Side chains at the interface of a minibinder and FtsE

A leucine on one helix of the cell division ATP-binding protein FtsE, from Pseudomonadota, offers its nonpolar side chain to a 72-residue minibinder, which starts out surrounding it with aromatic and aliphatic groups. Every structure and outcome here is computed rather than measured, so real binding may differ.

The target sequence: MINFNHVAFKYRKTDGSADIEAVKDINLNIEEGSFHFLSGPSGAGKTTLFRMMYGDLLPTVGSVTLFNKNVSRLSRDEIAHTRRRMGIVFQDFRLLEHLNVRENVSLPLSLHGKLTFEQEKCVDEILDWVGLGDKLDKHPSFLSGGEKQRVSIARAVVNRPRLLVADEPTGNVDAAMGQRIMHLFTELNKHGTTVVVATHDKDLVNSFPYPCIYLKDGRIVAENLKDVDPAQTPNTPKTDSTGKVA

The starting binder: MSKEKRLVENILKKLGLSLDDFSDKVIKLFEDALVFMMEKYPEDFEGLDEDEIVRKRGSDLYYYVNDYLILR

Structure prediction before any mutation:
Amino acid sequence: MINFNHVAFKYRKTDGSADIEAVKDINLNIEEGSFHFLSGPSGAGKTTLFRMMYGDLLPTVGSVTLFNKNVSRLSRDEIAHTRRRMGIVFQDFRLLEHLNVRENVSLPLSLHGKLTFEQEKCVDEILDWVGLGDKLDKHPSFLSGGEKQRVSIARAVVNRPRLLVADEPTGNVDAAMGQRIMHLFTELNKHGTTVVVATHDKDLVNSFPYPCIYLKDGRIVAENLKDVDPAQTPNTPKTDSTGKVA
Amino acid sequence: MSKEKRLVENILKKLGLSLDDFSDKVIKLFEDALVFMMEKYPEDFEGLDEDEIVRKRGSDLYYYVNDYLILR
């Protein structure tokens, strides 16, 4: 599904200061139908990896493959076609203020014309699932951060994507709603959706049987680990076998 | 009719759709995304007439909306 082969990325500075190398020698394979957590401290490079996973950034060095296609060899048109197969949950929600809740959630479907009755029903079912069935006509400016997050999640899953990438999707909701959101992602994954969830919530990671990729200082330092705290295993040599401590 | 709305209409026709398939809010979103992309990537549109834009960029419409969401 997603492959990183010796990937590095450097943000260029225009003020004459040194460039920032956000990620360094990333080697990662996300298989179709898998579910992974992506964890690590602030500034570790998680957002940079996410932007590559949905084709927003191209690697400075190495190659990124989405749906078995090298993203650096794709036209903007081909990248757009690839993104139609994805759901993306942004940390800052990115809701359109001139659209109400129903219209924001419907967008991945309504960009292709009028919704069918089945599509309209699906929109309403997903909004009920995330507890927004009574807010369909509200605009984003009238929503809490947690409600905006739930709209963003509903939008990302409405078209039943092949790939779901989510950046802190439970960061603005209580634990009960966080469990409902993760159950939704688990159901999508059971039906073949590939899922990647970035989170710093150790309790969330520990509550689900999915491997965790741990990122620190722009490098993967552990894969397929659960309950790993960087403070508990600092400078432990990284291994590349499954089920091991890095 | 604005140039942007005319381009959007012709792009939709290429995709087998019409302005009537969408709300005014969604049509406005397509127009705004198209303007945003022309400003961000002028090299993709330089030297192209409207027919060439539709032919070469018409399938990019969803990408334009997505970039508008990401970068705005």

That leucine is target L111, covered by binder F22, F30, Y62 and V65. The target offers further nonpolar surface at L96, L107, Y54 and F90, and charged groups at R76, D77, R83 and E103. Each variant below makes substitutions in the template, meaning the best binder so far, and is compared with it.

K25R changes a lysine in the binder's second helix that rests on target L99 and forms a salt bridge with target E103. Where this substitution is made, predicted affinity slips. The variant cannot be placed reliably on the target, so its contacts are unknown. Arginine keeps the positive charge, which suggests that side-chain shape matters here too. K25 stays.

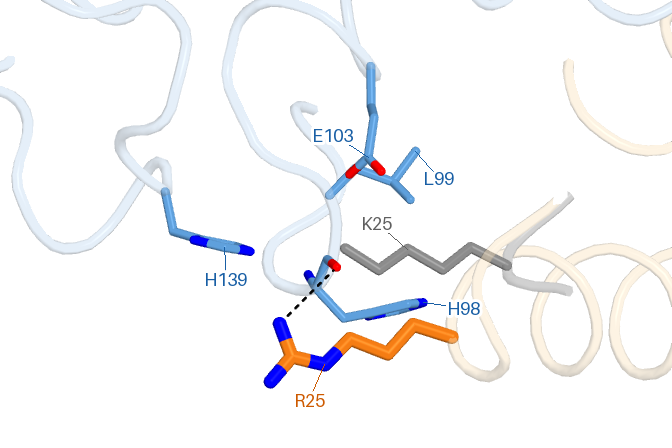
K25R, with the old side chain in gray, the new one in orange, and target H98, L99, E103 and H139 in blue. These views use one predicted model apiece and draw its polar contacts as dashes; the text follows the consensus of the predictions, so the two can differ.

Y63A and I70H come together in the third helix. Binder Y63 lies against target A80, while binder I70 packs against target Y54 and F90 and makes a backbone hydrogen bond to target R94. The pair has a neutral influence on predicted binding and is not kept. A63 only grazes the target, H70 meets target Y54, R83, I88 and F90, and binder Y62 gains a hydrogen bond to the target L111 backbone. Both substitutions may be tolerated, or their effects may cancel.

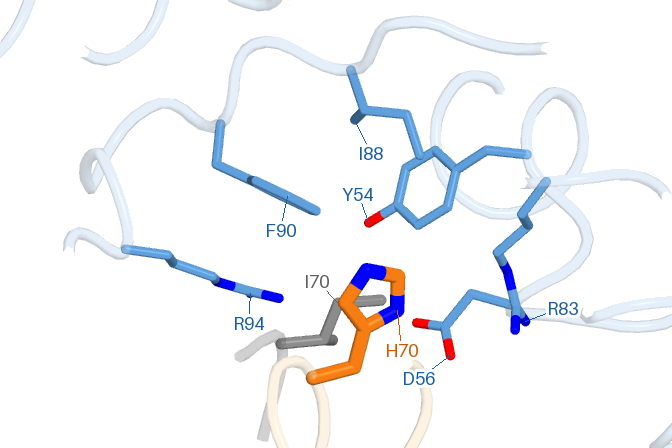
I70H among target Y54, R83, I88, F90 and R94.

D20W replaces a loop aspartate that just brushes target K114. The prediction suggests poorer binding, and D20 is retained. No dependable arrangement of the complex emerges, and so slight an original contact does not explain the loss. Aspartate may simply suit this loop better than a bulky ring does.

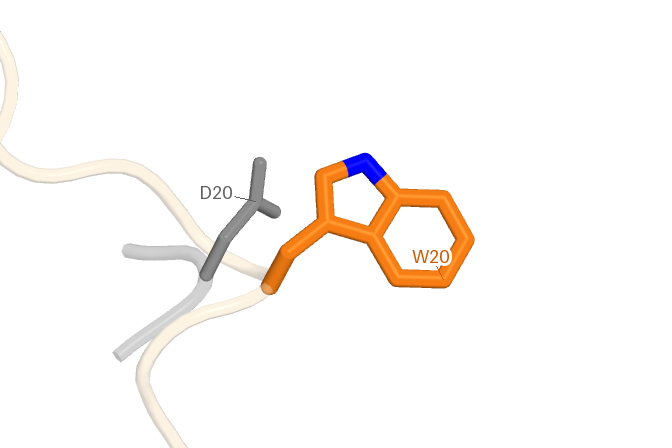
D20W, with no target residue close enough to be drawn.

I70T puts threonine in place of the isoleucine lying against target Y54 and F90. I'd call it a loser for predicted binding, so the template is unchanged. The binder's placement becomes uncertain. Threonine is smaller than either isoleucine or histidine and may cover too little of this aromatic patch.

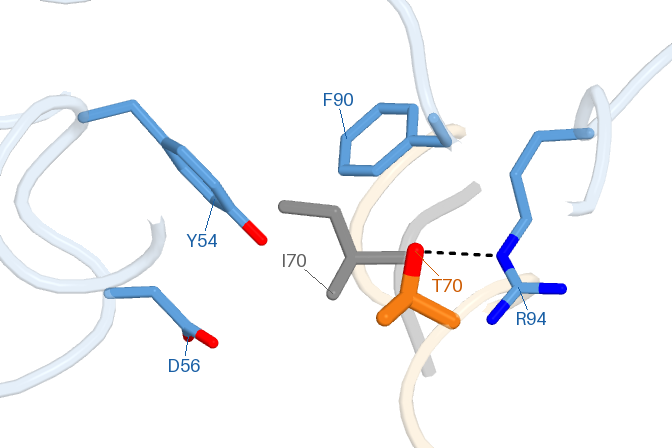
I70T beside target Y54, D56, F90 and R94.

S59D adds a negative charge in the third helix, where serine makes no lasting contact with the target. In this variant, modelled recognition of the target is intact. The aspartate also finds no steady partner. Binder D67 now touches target A80 and binder R72 hydrogen-bonds to the target L95 backbone, without evident benefit, and S59 stays.

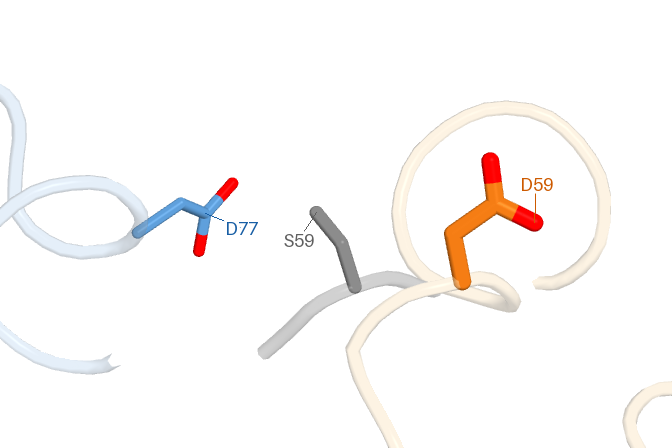
S59D shown with target D77.

K25Y and L69E alter both the lysine paired with target E103 and a third-helix leucine resting on target L96. The predicted interaction suffers, and neither is kept. There is no trustworthy bound structure to inspect. One substitution removes a salt-bridging charge and the other puts a charge where nonpolar surfaces met, so either or both could be responsible.

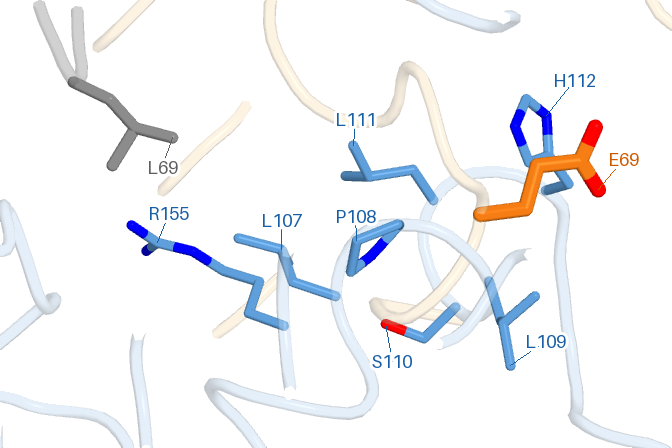
L69E laid onto the earlier design's pose, with target L107, S110, L111, H112 and R155.

F22S removes a loop phenylalanine that lies across target L111, H112 and G113. With this substitution, expected affinity falls, so F22 remains. The variant settles into no clear position. Serine is small and polar, and probably cannot replace the broad surface that the ring lays over the target leucine.

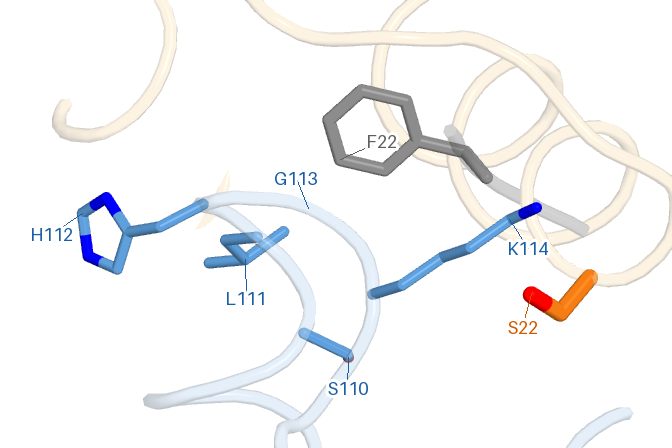
F22S laid onto the earlier design's pose, near target L111, H112 and G113.

S59K gives a positive charge to the third-helix serine that has no regular target partner. Its influence on computed binding is neutral, and it is not adopted. Lysine makes no steady contact either, although binder L69 gains one with target L107. Position 59 seems to accept either charge because it engages the target so little.

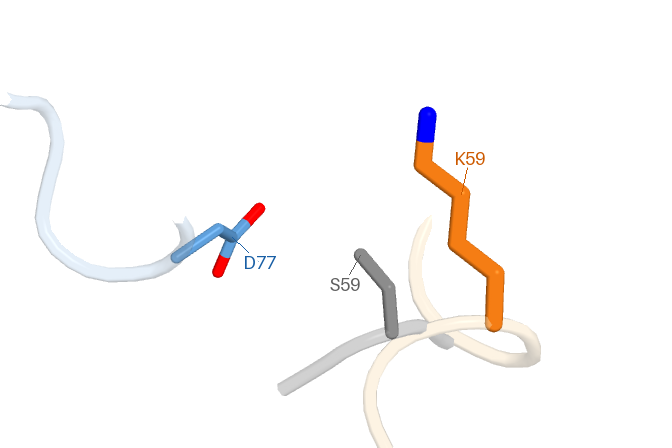
S59K shown with target D77.

Y41W enlarges a loop aromatic that leans on target R76. The calculation suggests unchanged binding, so Y41 stays. Tryptophan leans on the same arginine, and binder D67 picks up target A80. Either ring can offer a face to an arginine, and the extra area apparently adds little.

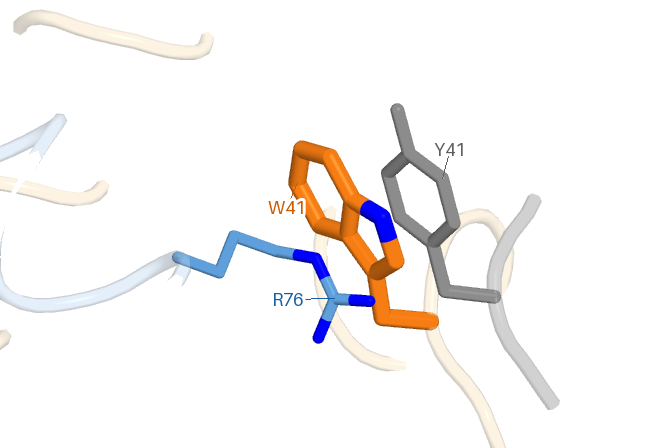
Y41W next to target R76.

L29F exchanges a second-helix leucine, seated against target L96 and L107, for phenylalanine. On the prediction, I'd call this one a loser, and it is set aside. The modelled complex is too uncertain to give contacts. A plausible reading is that the larger, rigid ring crowds the space between the helix and the target leucines.

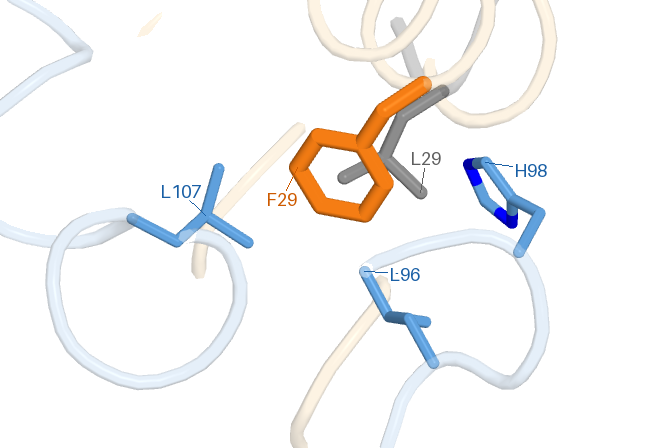
L29F beside target L96, H98 and L107.

Y62K replaces a third-helix tyrosine that touches target R84 and L111. Predicted recognition of the target is better, and this variant becomes the template. The lysine lies against target H112. Elsewhere, binder K25 adds packing with target E103, and binder L69 reaches target R94 and R155. A slender, flexible chain may let the binder seat itself better than the ring allows, so the gain need not come from charge.

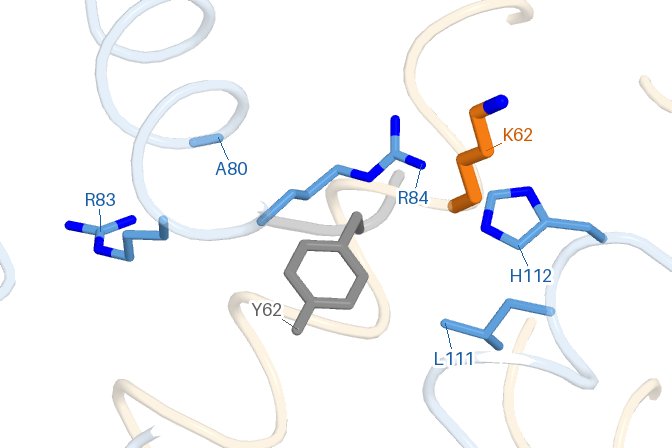
Y62K among target A80, R83, R84, L111 and H112.

L29V shortens the binder leucine that meets target L96 and L107. The modelled interaction benefits greatly, and V29 joins K62 in the template. Valine keeps both leucine partners, while binder K25 and K28 now pack against target H98, with K25 also making a backbone hydrogen bond to it. Binder L69 loses its contact with target R94. Taken with L29F, this suggests that less bulk at position 29 lets the second helix settle closer. Notice that the new contacts belong to the neighbors of the substituted residue.

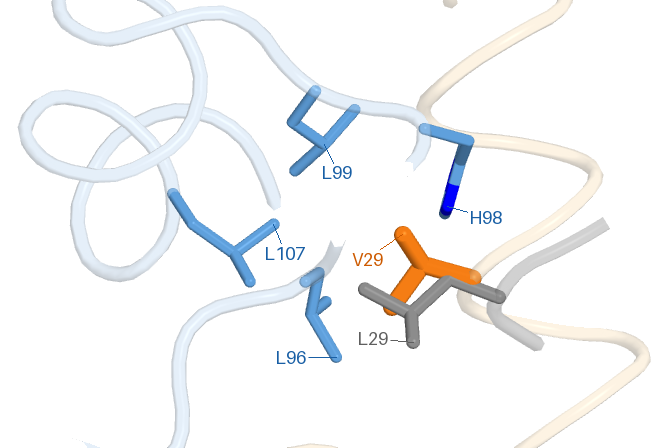
L29V beside target L96, H98, L99 and L107.

L17Y and Y63W are made together. Binder L17, in a loop, has no steady target contact, whereas Y63 in the current template rests on target H81 and R84 and hydrogen-bonds to that histidine. With both substitutions, predicted affinity climbs, and both are carried forward. Y17 reaches target H112, W63 lies against target R84, and binder R72 gains a hydrogen bond to the target R94 backbone. Binder K62, N66 and L69 lose contact with target L111, R84 and L107, respectively. Either new ring could supply the gain, since neither is tested alone.

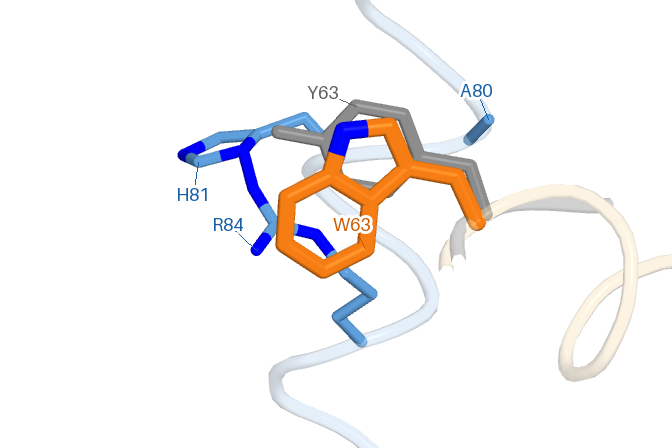
Y63W beside target A80, H81 and R84.

L71E changes a third-helix leucine that only skims target D56, R83 and R94. It has a neutral influence on expected binding and is left out. The glutamate forms a salt bridge with target R83 but also sits near the negative target D56, so attraction and repulsion may offset each other. Several other contacts shift, including a new backbone hydrogen bond from binder L69 to target R94, with no net advantage.

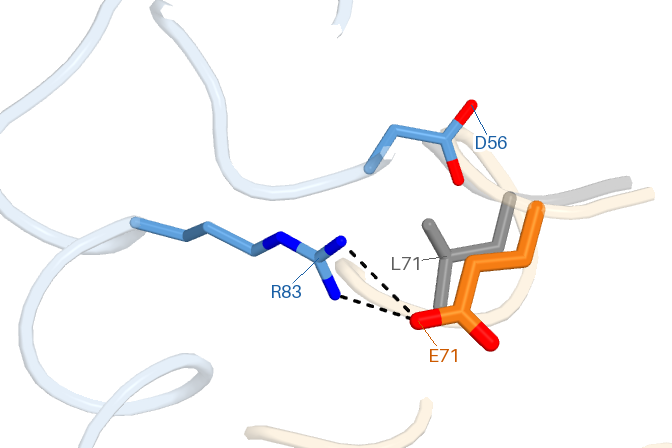
L71E with target D56 and R83.

K25Y is now combined with Y41W. Binder K25 engages target H98, L99 and E103, and binder Y41 still leans on target R76. The computed interaction suffers, so the template stands. Y25 touches target L99 and E103 but lacks the salt bridge and the contacts with target H98, which binder K28 also loses. W41 stays on target R76. Because Y41W alone is neutral in the starting design, losing the lysine is the likelier cause.

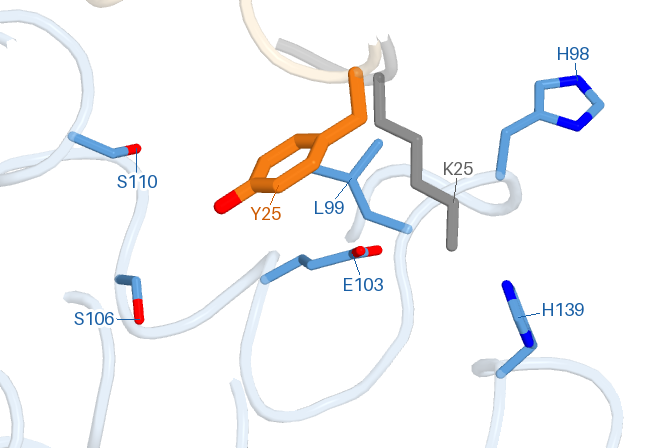
K25Y among target H98, L99, E103 and H139.

F30V trims a second-helix phenylalanine that presses on target L111. The prediction suggests poorer binding, and F30 is kept. Valine scarcely reaches that leucine, and binder K25 loses its packing with target H98. New contacts from binder D21 to target G113 and from binder V29 to target L99 apparently do not compensate. Unlike its neighbor at 29, position 30 seems to need a side chain with reach.

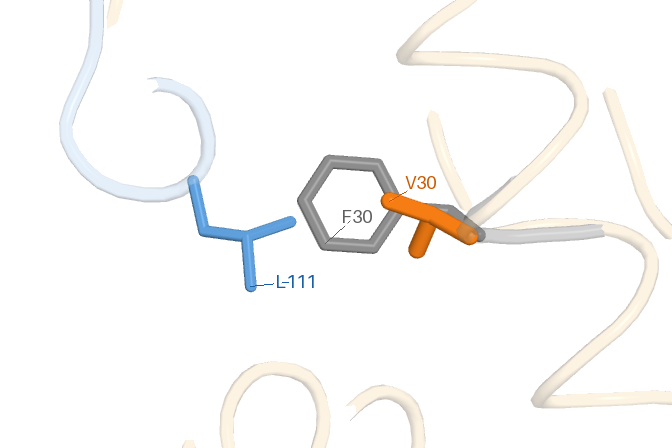
F30V next to target L111.

The best design overall carries L17Y, L29V, Y62K and Y63W, and is predicted to bind far better than the start.

Its sequence: MSKEKRLVENILKKLGYSLDDFSDKVIKVFEDALVFMMEKYPEDFEGLDEDEIVRKRGSDLKWYVNDYLILR

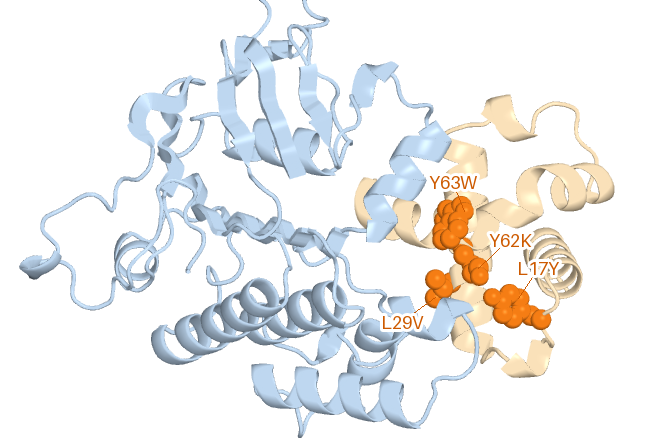
The whole final complex, with the target in pale blue, the binder in pale orange, and the side chains that differ from the start as orange spheres.

The predictions favor a binder that covers FtsE's nonpolar surfaces with side chains sized to each spot. Binder F22 and F30, alongside V65, cover target L111, and both positions appear to need their bulk. Against target L96 and L107, a compact valine at binder position 29 fares best. Binder I70 covers target Y54 and F90, where histidine may also be tolerated.

Around this core, the predictions favor lysine at binder position 25, pairing with target E103 and lying against target H98, and lysine at 62, which hydrogen-bonds to target H112 in the best design. Binder Y17 and W63 are favored as a pair, facing target H112 and R84. Binder E43 and D44 form salt bridges with target R76, as binder D67 does with target R83, though no variant tests their worth. Charges at binder position 59, tryptophan at 41 and glutamate at 71 bring no predicted gain. The changes to avoid, on these predictions, are small side chains at 22 or 30, threonine at 70, a bulky ring at 20 or 29, and arginine or tyrosine in place of K25.